The target is a TfoX/Sxy family transcriptional regulator of competence genes from Terracoccus luteus, possibly a single domain of it: MSTSDEAGVQAVDEARESFVDLLPMGPDIELRRMFGTLAALVDGHVFALVLGDQIGVKVGEAGRSELSRMPGSAPLLLGGRPMVSFPALPPGLDDDEVHAWLSRARDHVVAHPPQPRRRRR

The starting binder is a 121-residue nanobody: QVQLVESGGRLVQTGGSLRLSCAASGDTSGIYAMGWFRQAPGKEREFVAAIGWIIGKTYYADSVAGRFTISRDNAKNTVALQMNSLKPEDTAIYYCAALDEDEDGDLHMYWGQGTQVTVSS

Predicted complex (target, then binder):
Amino acid sequence: MSTSDEAGVQAVDEARESFVDLLPMGPDIELRRMFGTLAALVDGHVFALVLGDQIGVKVGEAGRSELSRMPGSAPLLLGGRPMVSFPALPPGLDDDEVHAWLSRARDHVVAHPPQPRRRRR
Amino acid sequence: QVQLVESGGRLVQTGGSLRLSCAASGDTSGIYAMGWFRQAPGKEREFVAAIGWIIGKTYYADSVAGRFTISRDNAKNTVALQMNSLKPEDTAIYYCAALDEDEDGDLHMYWGQGTQVTVSS
Repeated sequence: MSTSDEAGVQAVDEARESFVDLLPMGPDIELRRMFGTLAALVDGHVFALVLGDQIGVKVGEAGRSELSRMPGSAPLLLGGRPMVSFPALPPGLDDDEVHAWLSRARDHVVAHPPQPRRRRR
Repeated sequence: QVQLVESGGRLVQTGGSLRLSCAASGDTSGIYAMGWFRQAPGKEREFVAAIGWIIGKTYYADSVAGRFTISRDNAKNTVALQMNSLKPEDTAIYYCAALDEDEDGDLHMYWGQGTQVTVSS
């Protein structure tokens, strides 16, 4: 338990391999490590990440509500803090279901790009 | 936006000890974790240690486990790295880092300027 990037190597390795294998394809997809997470970015913005054995997806409020109602739903915690913008996929999803959620997250971020750091006057 | 200021890097002898410090300022309300990375000449930046911002759970790379201790001072928004039993292999620039979520739910890594640690034989 002394490393955030390497803790639980076998379980983390399996979850990371699944995450990478099931990501939507595209030349605009980038992977980046962010502390204990492996994050997937589209056009420079994070749409999904894997932390430990959990996959979190940025799918907007509607998607967050759907995931929160699914059996086995649990928040994704990073450093003990819930990542509200990245609700976790519940356990027991098959590969097609995981791929669909990852694709939905990518599409969500593409359709709703985070604003450049603009300030209202 | 989060600003990080680290200090404490210097030359020490093999077997010696050193304490690095990092102060966070600005809007720290979105921080999930803070920690330390290092980069030796000709090598990629590598994870060293992290601490969760809220609960304080600690994580260490295998190469430093048992020798380094990360801690936080809740009152001062600071994170420290106590480095004991130093080896020449620990020679590197040490960077403080924070993982932060902005108001749009986008994740950012913030980095300090780095502090040089040199361990002589």

The site spans strands and loops of the target. Its Met34 and Phe35 meet the nanobody's CDR3, and Phe35 also reaches CDR2 and the framework. The target loop from Leu78 to Phe86 runs past all three CDRs, while its strand residues His45, Val46 and Lys58 face CDR3. Numbering is sequential along each chain, not by an antibody scheme. All structures and effects here are inferred from computational prediction, not measured. Each step is compared with the parent, the best design up to that point.

Step 1 combines S29W in CDR1 with L107G in CDR3, and predicted affinity falls sharply. The variant cannot be placed reliably on the target. In the parent, Ser29 forms a backbone hydrogen bond with target Arg81, and Leu107 rests against target Val46, Met83 and Phe86. Glycine would leave that hydrophobic patch uncovered, but the bulky tryptophan may also contribute. Both changes are dropped.

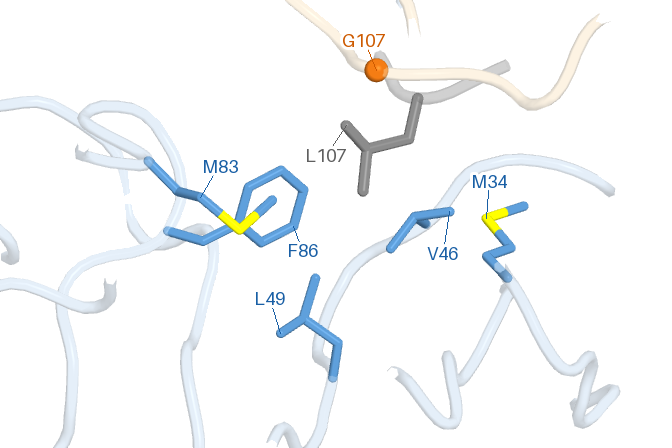
L107G, laid onto the parent's pose near target Val46, Met83 and Phe86, with the old side chain gray, the new one orange and target residues blue. In every panel, a dashed line is a polar contact in that particular model; the text follows the consensus of the predictions, so the two can differ.

Step 2 pairs I54G in CDR2 with M109V in CDR3 and is predicted to be neutral. Position 54 trades side-chain contact with target Arg81 for a main-chain hydrogen bond with target Gly79. Val109 touches target Met34 and Phe35 as methionine does, and binder Ala33 gains contact with Phe35. The changes could be individually harmless or could cancel, and the parent stays.

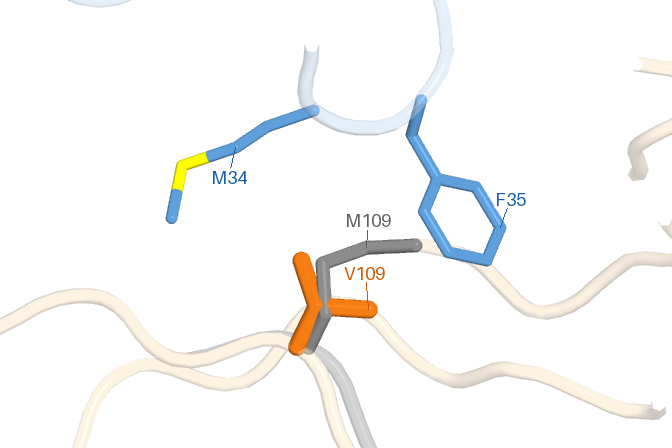
M109V beside target Met34 and Phe35.

Step 3, Y32T in CDR1, comes out far behind in the prediction, with no dependable placement of the binder. The parent's Tyr32 lies against target Leu78, Arg81 and Met83. Threonine is probably too short to stand in for it, and tyrosine stays.

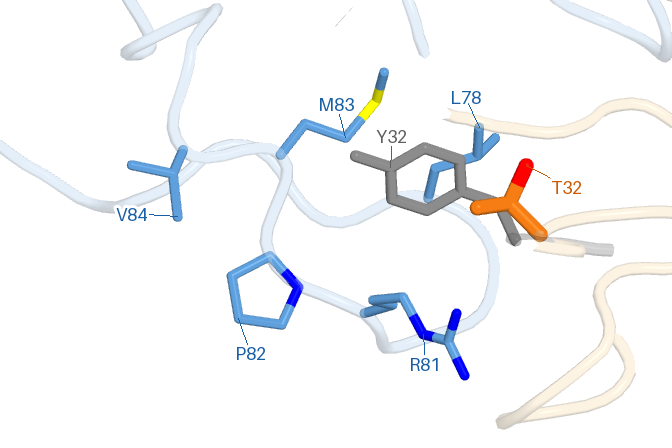
Y32T near target Leu78, Arg81 and Met83.

In step 4, A98Y in CDR3 is expected to reduce affinity. Either residue only grazes target Phe35. Binder Ala33 and Phe47 gain contact with Phe35, and binder Asp104 gains a hydrogen bond to the backbone of target Gln115, so the contacts do not explain the decline. Alanine is retained.

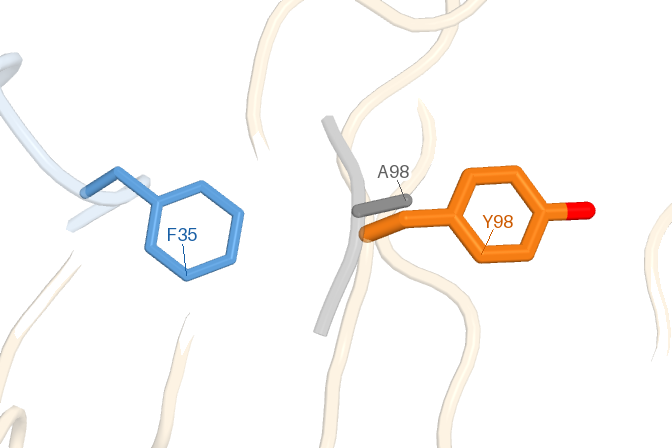
A98Y near target Phe35.

Step 5 tries Y32K in CDR1, which is predicted to be strongly deleterious. No trustworthy complex emerges. Lysine has length but lacks tyrosine's flat face for target Leu78, Arg81 and Met83, and its positive charge may be unwelcome beside the arginine. The parent is unchanged.

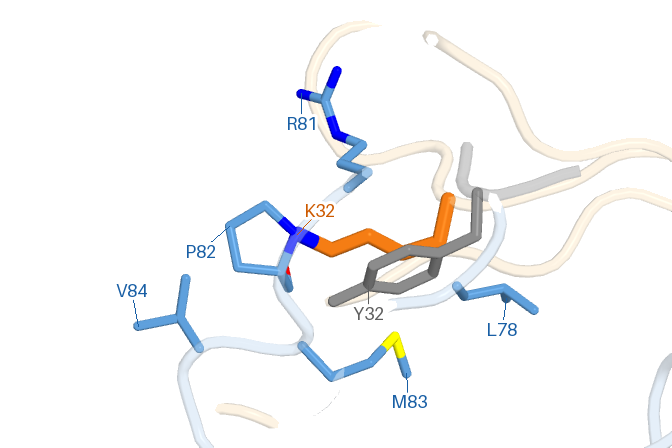
Y32K near target Leu78, Arg81 and Met83.

With I54G alone in step 6, predicted affinity rises. Gly54 again forms the main-chain hydrogen bond with target Gly79, while the old contact with Arg81 and that of binder Ile55 with target Gly80 disappear. Glycine's flexibility plausibly lets CDR2 meet this glycine-rich loop backbone to backbone. The result also suggests that M109V cancels the gain in step 2. This variant becomes the parent.

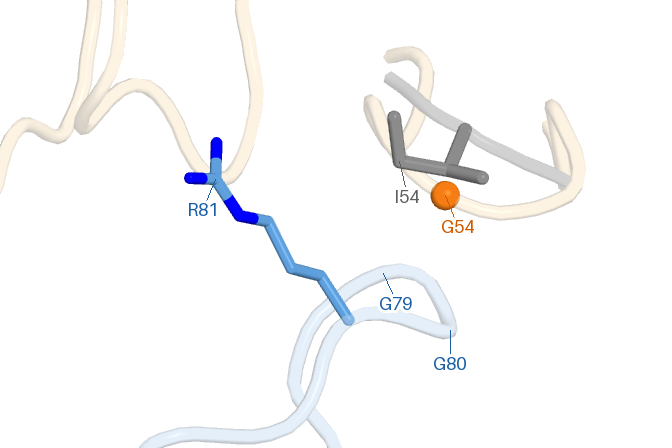
I54G beside target Gly79, Gly80 and Arg81.

Step 7 makes L99N in CDR3 and comes out well behind in the prediction, leaving the binding geometry uncertain. Leu99 bridges target Met34, Phe35 and Leu78, all nonpolar. Burying an amide among them is likely to be costly, since it would shed water without finding good hydrogen-bond partners. Leucine stays.

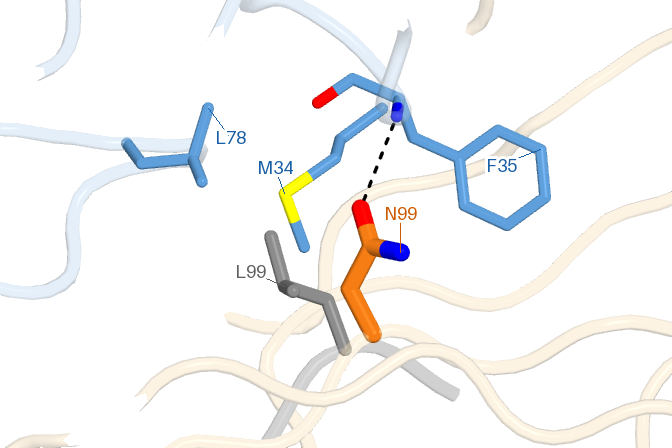
L99N near target Met34, Phe35 and Leu78.

In step 8, Y32F in CDR1 is expected to reduce affinity greatly. Phenylalanine keeps the contacts with target Leu78, Arg81 and Met83 and adds Pro82, although binder Leu99 loses touch with Leu78. An aromatic ring alone is apparently not enough. The tyrosine hydroxyl seems to matter, but no hydrogen bond is identified for it, and the contacts hardly account for so large a drop. Tyr32 remains.

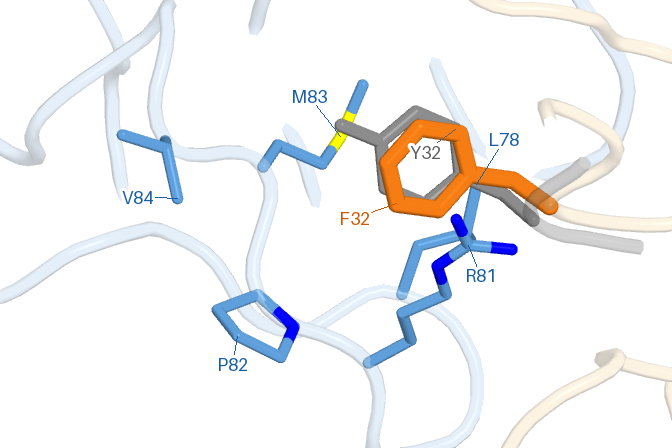
Y32F beside target Leu78, Arg81, Pro82 and Met83.

Step 9 brings S29Q and A33V together in CDR1, and the pair is predicted to be beneficial. Gln29 preserves the backbone hydrogen bond with target Arg81. Where Ala33 touches only target Phe35, Val33 also reaches Leu78, perhaps filling space between these hydrophobic side chains. A main-chain hydrogen bond between binder Ile55 and target Gly79 is lost. This step cannot apportion the credit, and both changes are carried forward.

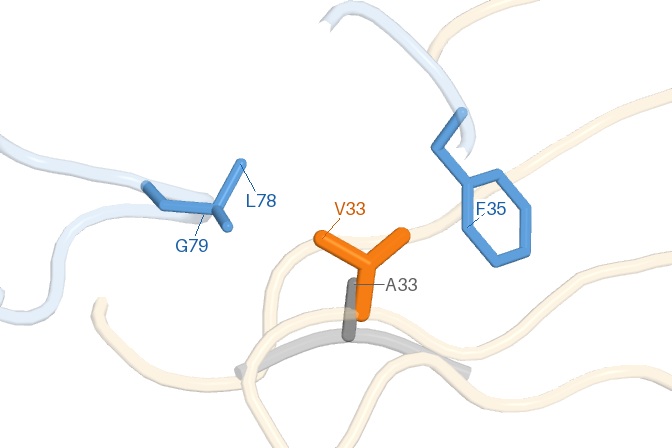
A33V beside target Phe35, Leu78 and Gly79.

For step 10, V33A in CDR1 and D104G in CDR3, predicted affinity falls steeply. Ala33 keeps target Phe35 but gives up Leu78. The parent's Asp104 has a backbone hydrogen bond with target Lys58, leans on Pro114 and bonds to the backbone of Gln115, whereas glycine merely brushes Lys58 and Pro114. Hydrogen bonds from binder Trp53 to target Gly79 and from binder Asp106 to target Val46 also vanish. Hydrophobic and polar contacts suffer together, so neither change can be singled out, and neither is kept.

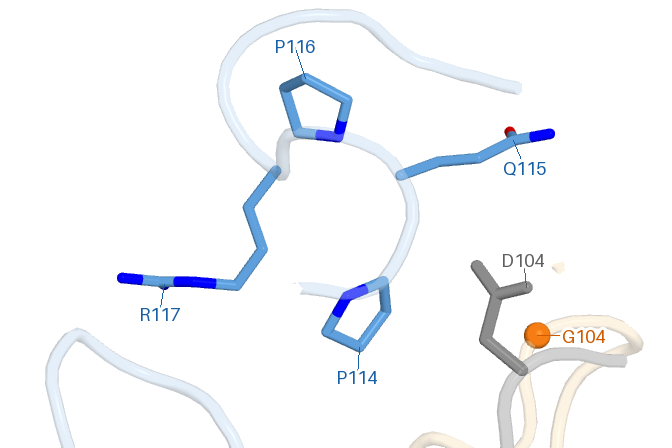
D104G near target Pro114, Gln115 and Pro116.

Step 11, D106Y in CDR3, leaves predicted affinity about level. Aspartate hydrogen-bonds to target His45 and the Val46 backbone, and touches His45 and Pro114. Tyrosine gives up those bonds but spreads over target His45, Lys58, Val109 and Pro114, and bonds to the His112 backbone. Broader contact seems to offset the lost polar interactions. The parent keeps Asp106.

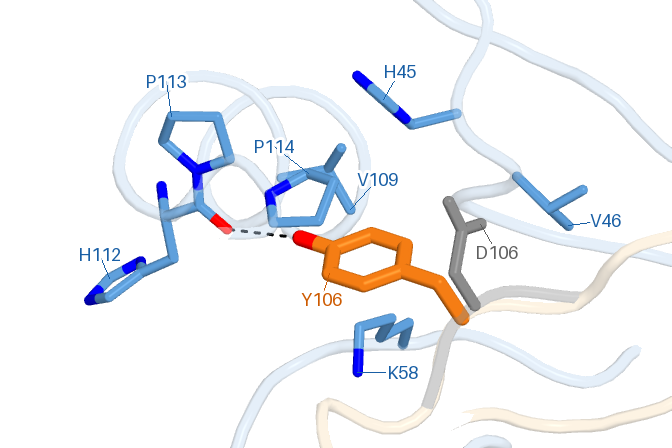
D106Y among target His45, Lys58, Val109, His112 and Pro114.

In step 12, I55D in CDR2 is expected to enhance affinity. Isoleucine only skims target Gly79 and Gly80. Aspartate settles against both, forms a main-chain hydrogen bond with Gly79 and also bonds to the Gly80 backbone, while binder Trp53 loses its bond with Gly79. A short polar side chain probably suits a loop that offers mainly exposed peptide groups. The variant is the new parent.

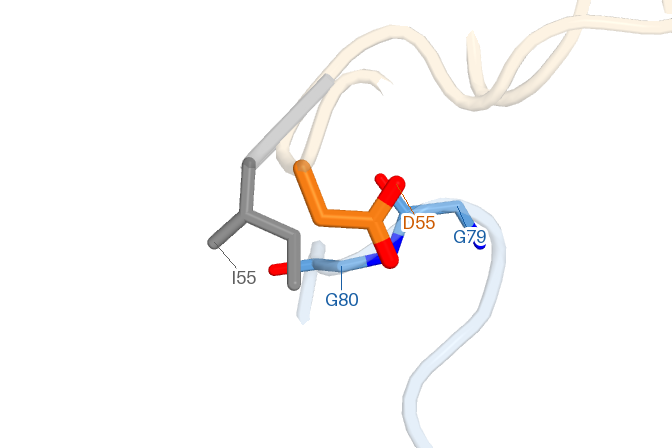
I55D beside target Gly79 and Gly80.

Step 13 introduces A97V in CDR3 and is predicted to be neutral. Both residues contact target Phe35, so there seems to be room for a somewhat larger nonpolar group but no reward for it. Ala97 stays.

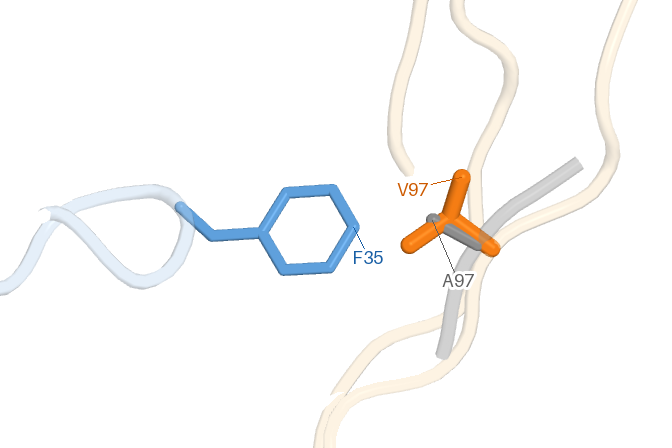
A97V beside target Phe35.

Step 14 joins Q29Y with Y32Q, both in CDR1, and comes out far behind in the prediction. Tyr29 holds the backbone hydrogen bond with target Arg81, and Gln32 still touches target Leu78, Arg81 and Met83, so the contacts offer no explanation. The earlier substitutions make the loss of Tyr32 the likelier cause, though Q29Y is not tested alone. Both are discarded.

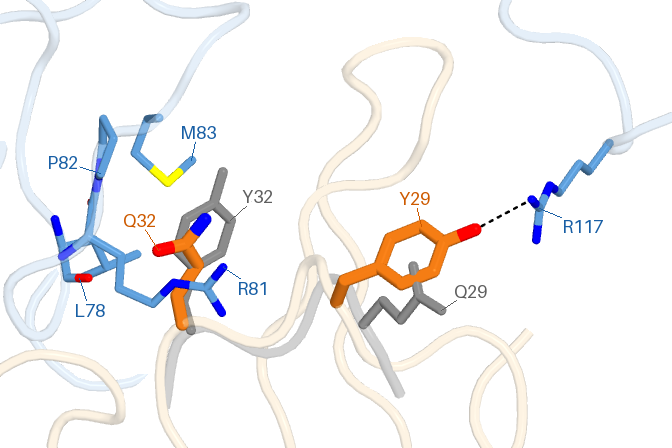
Y32Q and Q29Y, with target Leu78, Arg81, Met83 and Arg117.

Step 15 makes G35L in CDR1 and G52R in CDR2, a combination predicted to be highly deleterious. In the parent, these glycines have only marginal contact with target Phe35 and Gly79, respectively. Leu35 now presses against Phe35, as does binder Tyr59, and Arg52 meets target Leu78. However, binder Val33 loses Leu78, Gly54 loses its bond with Gly79, and Asp55 loses its bond to Gly80. The added bulk at one or both positions may displace the target loop. The glycines stay.

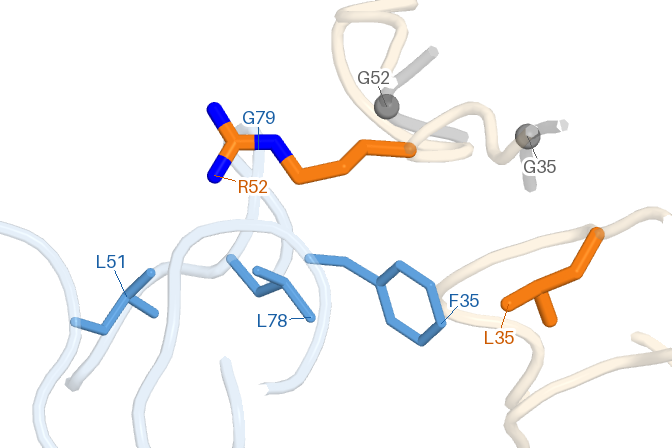
G52R and G35L, with target Phe35, Leu78 and Gly79.

With V33T in CDR1 and L99H in CDR3, step 16 is expected to reduce affinity markedly. Thr33 retains target Phe35 but not Leu78, while His99 keeps leucine's partners, target Met34, Phe35 and Leu78. Binder Asp104 loses its bond to target Gln115, and binder Asp106 no longer rests against target His45. Both changes bring polar atoms to a hydrophobic patch, a plausible cost that cannot be divided between them. The parent stands.

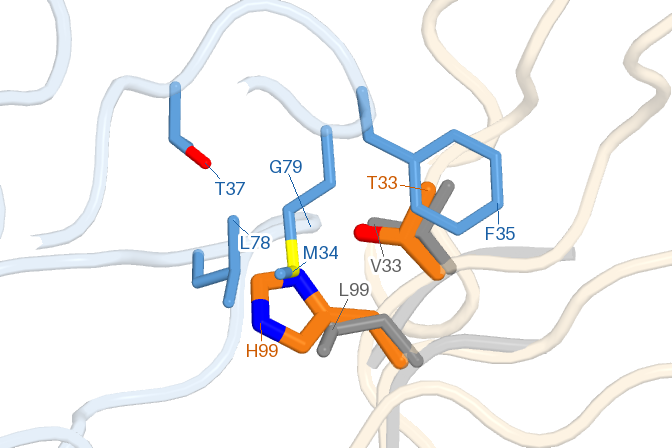
L99H and V33T, with target Met34, Phe35 and Leu78.

Step 17, Q29S in CDR1, comes out about even in the prediction. The backbone hydrogen bond with target Arg81 persists, although binder Asp104 loses its bond to target Gln115. Since serine and glutamine serve about equally here, A33V is the probable source of the gain in step 9. Gln29 is retained.

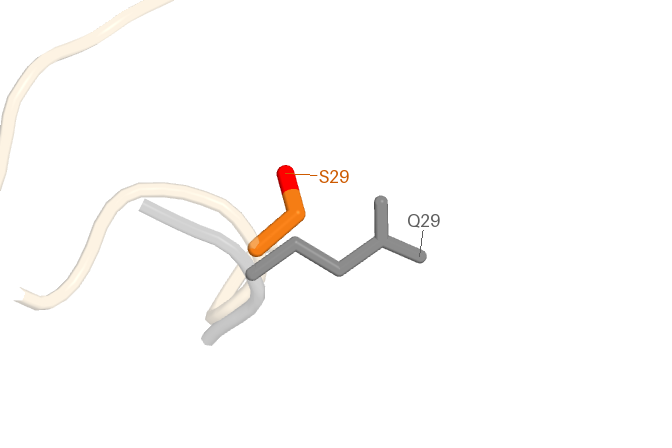
Q29S, with no target residue close enough to be drawn.

The best design is the variant from step 12, carrying S29Q, A33V, I54G and I55D. It comes out far ahead of the starting nanobody in the prediction, with a confidently modelled interface: QVQLVESGGRLVQTGGSLRLSCAASGDTQGIYVMGWFRQAPGKEREFVAAIGWGDGKTYYADSVAGRFTISRDNAKNTVALQMNSLKPEDTAIYYCAALDEDEDGDLHMYWGQGTQVTVSS

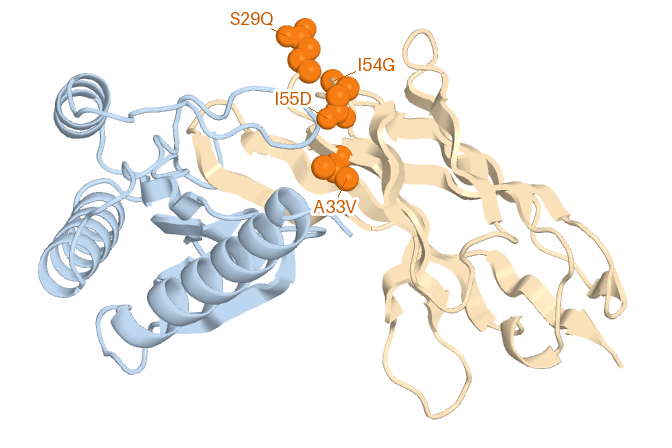
The final complex, with the target pale blue, the binder pale orange and the side chains that differ from the start as orange spheres.

Against this target, the predictions favor nonpolar cover for Met34, Phe35 and Leu78, supplied by binder Leu99, Val33 and Met109, with Phe37, Phe47, Ala50 and Ala97 also surrounding Phe35. They favor tyrosine specifically at binder position 32, against target Leu78, Arg81 and Met83. At target Gly79 and Gly80 they favor a close backbone approach, with glycine at binder position 54 and aspartate at 55. Binder Leu107 covers target Val46, Met83 and Phe86, and binder Asp104 anchors CDR3 near target Lys58 and Gln115. Both look worth keeping, though each is changed only as part of a pair.

There is some latitude in the binder: position 29 accepts serine or glutamine, 97 alanine or valine, and 106 aspartate or tyrosine. The predictions argue against replacing Tyr32, even with phenylalanine, against polar residues at 99, against tyrosine at 98, and against enlarging Gly35 and Gly52 together.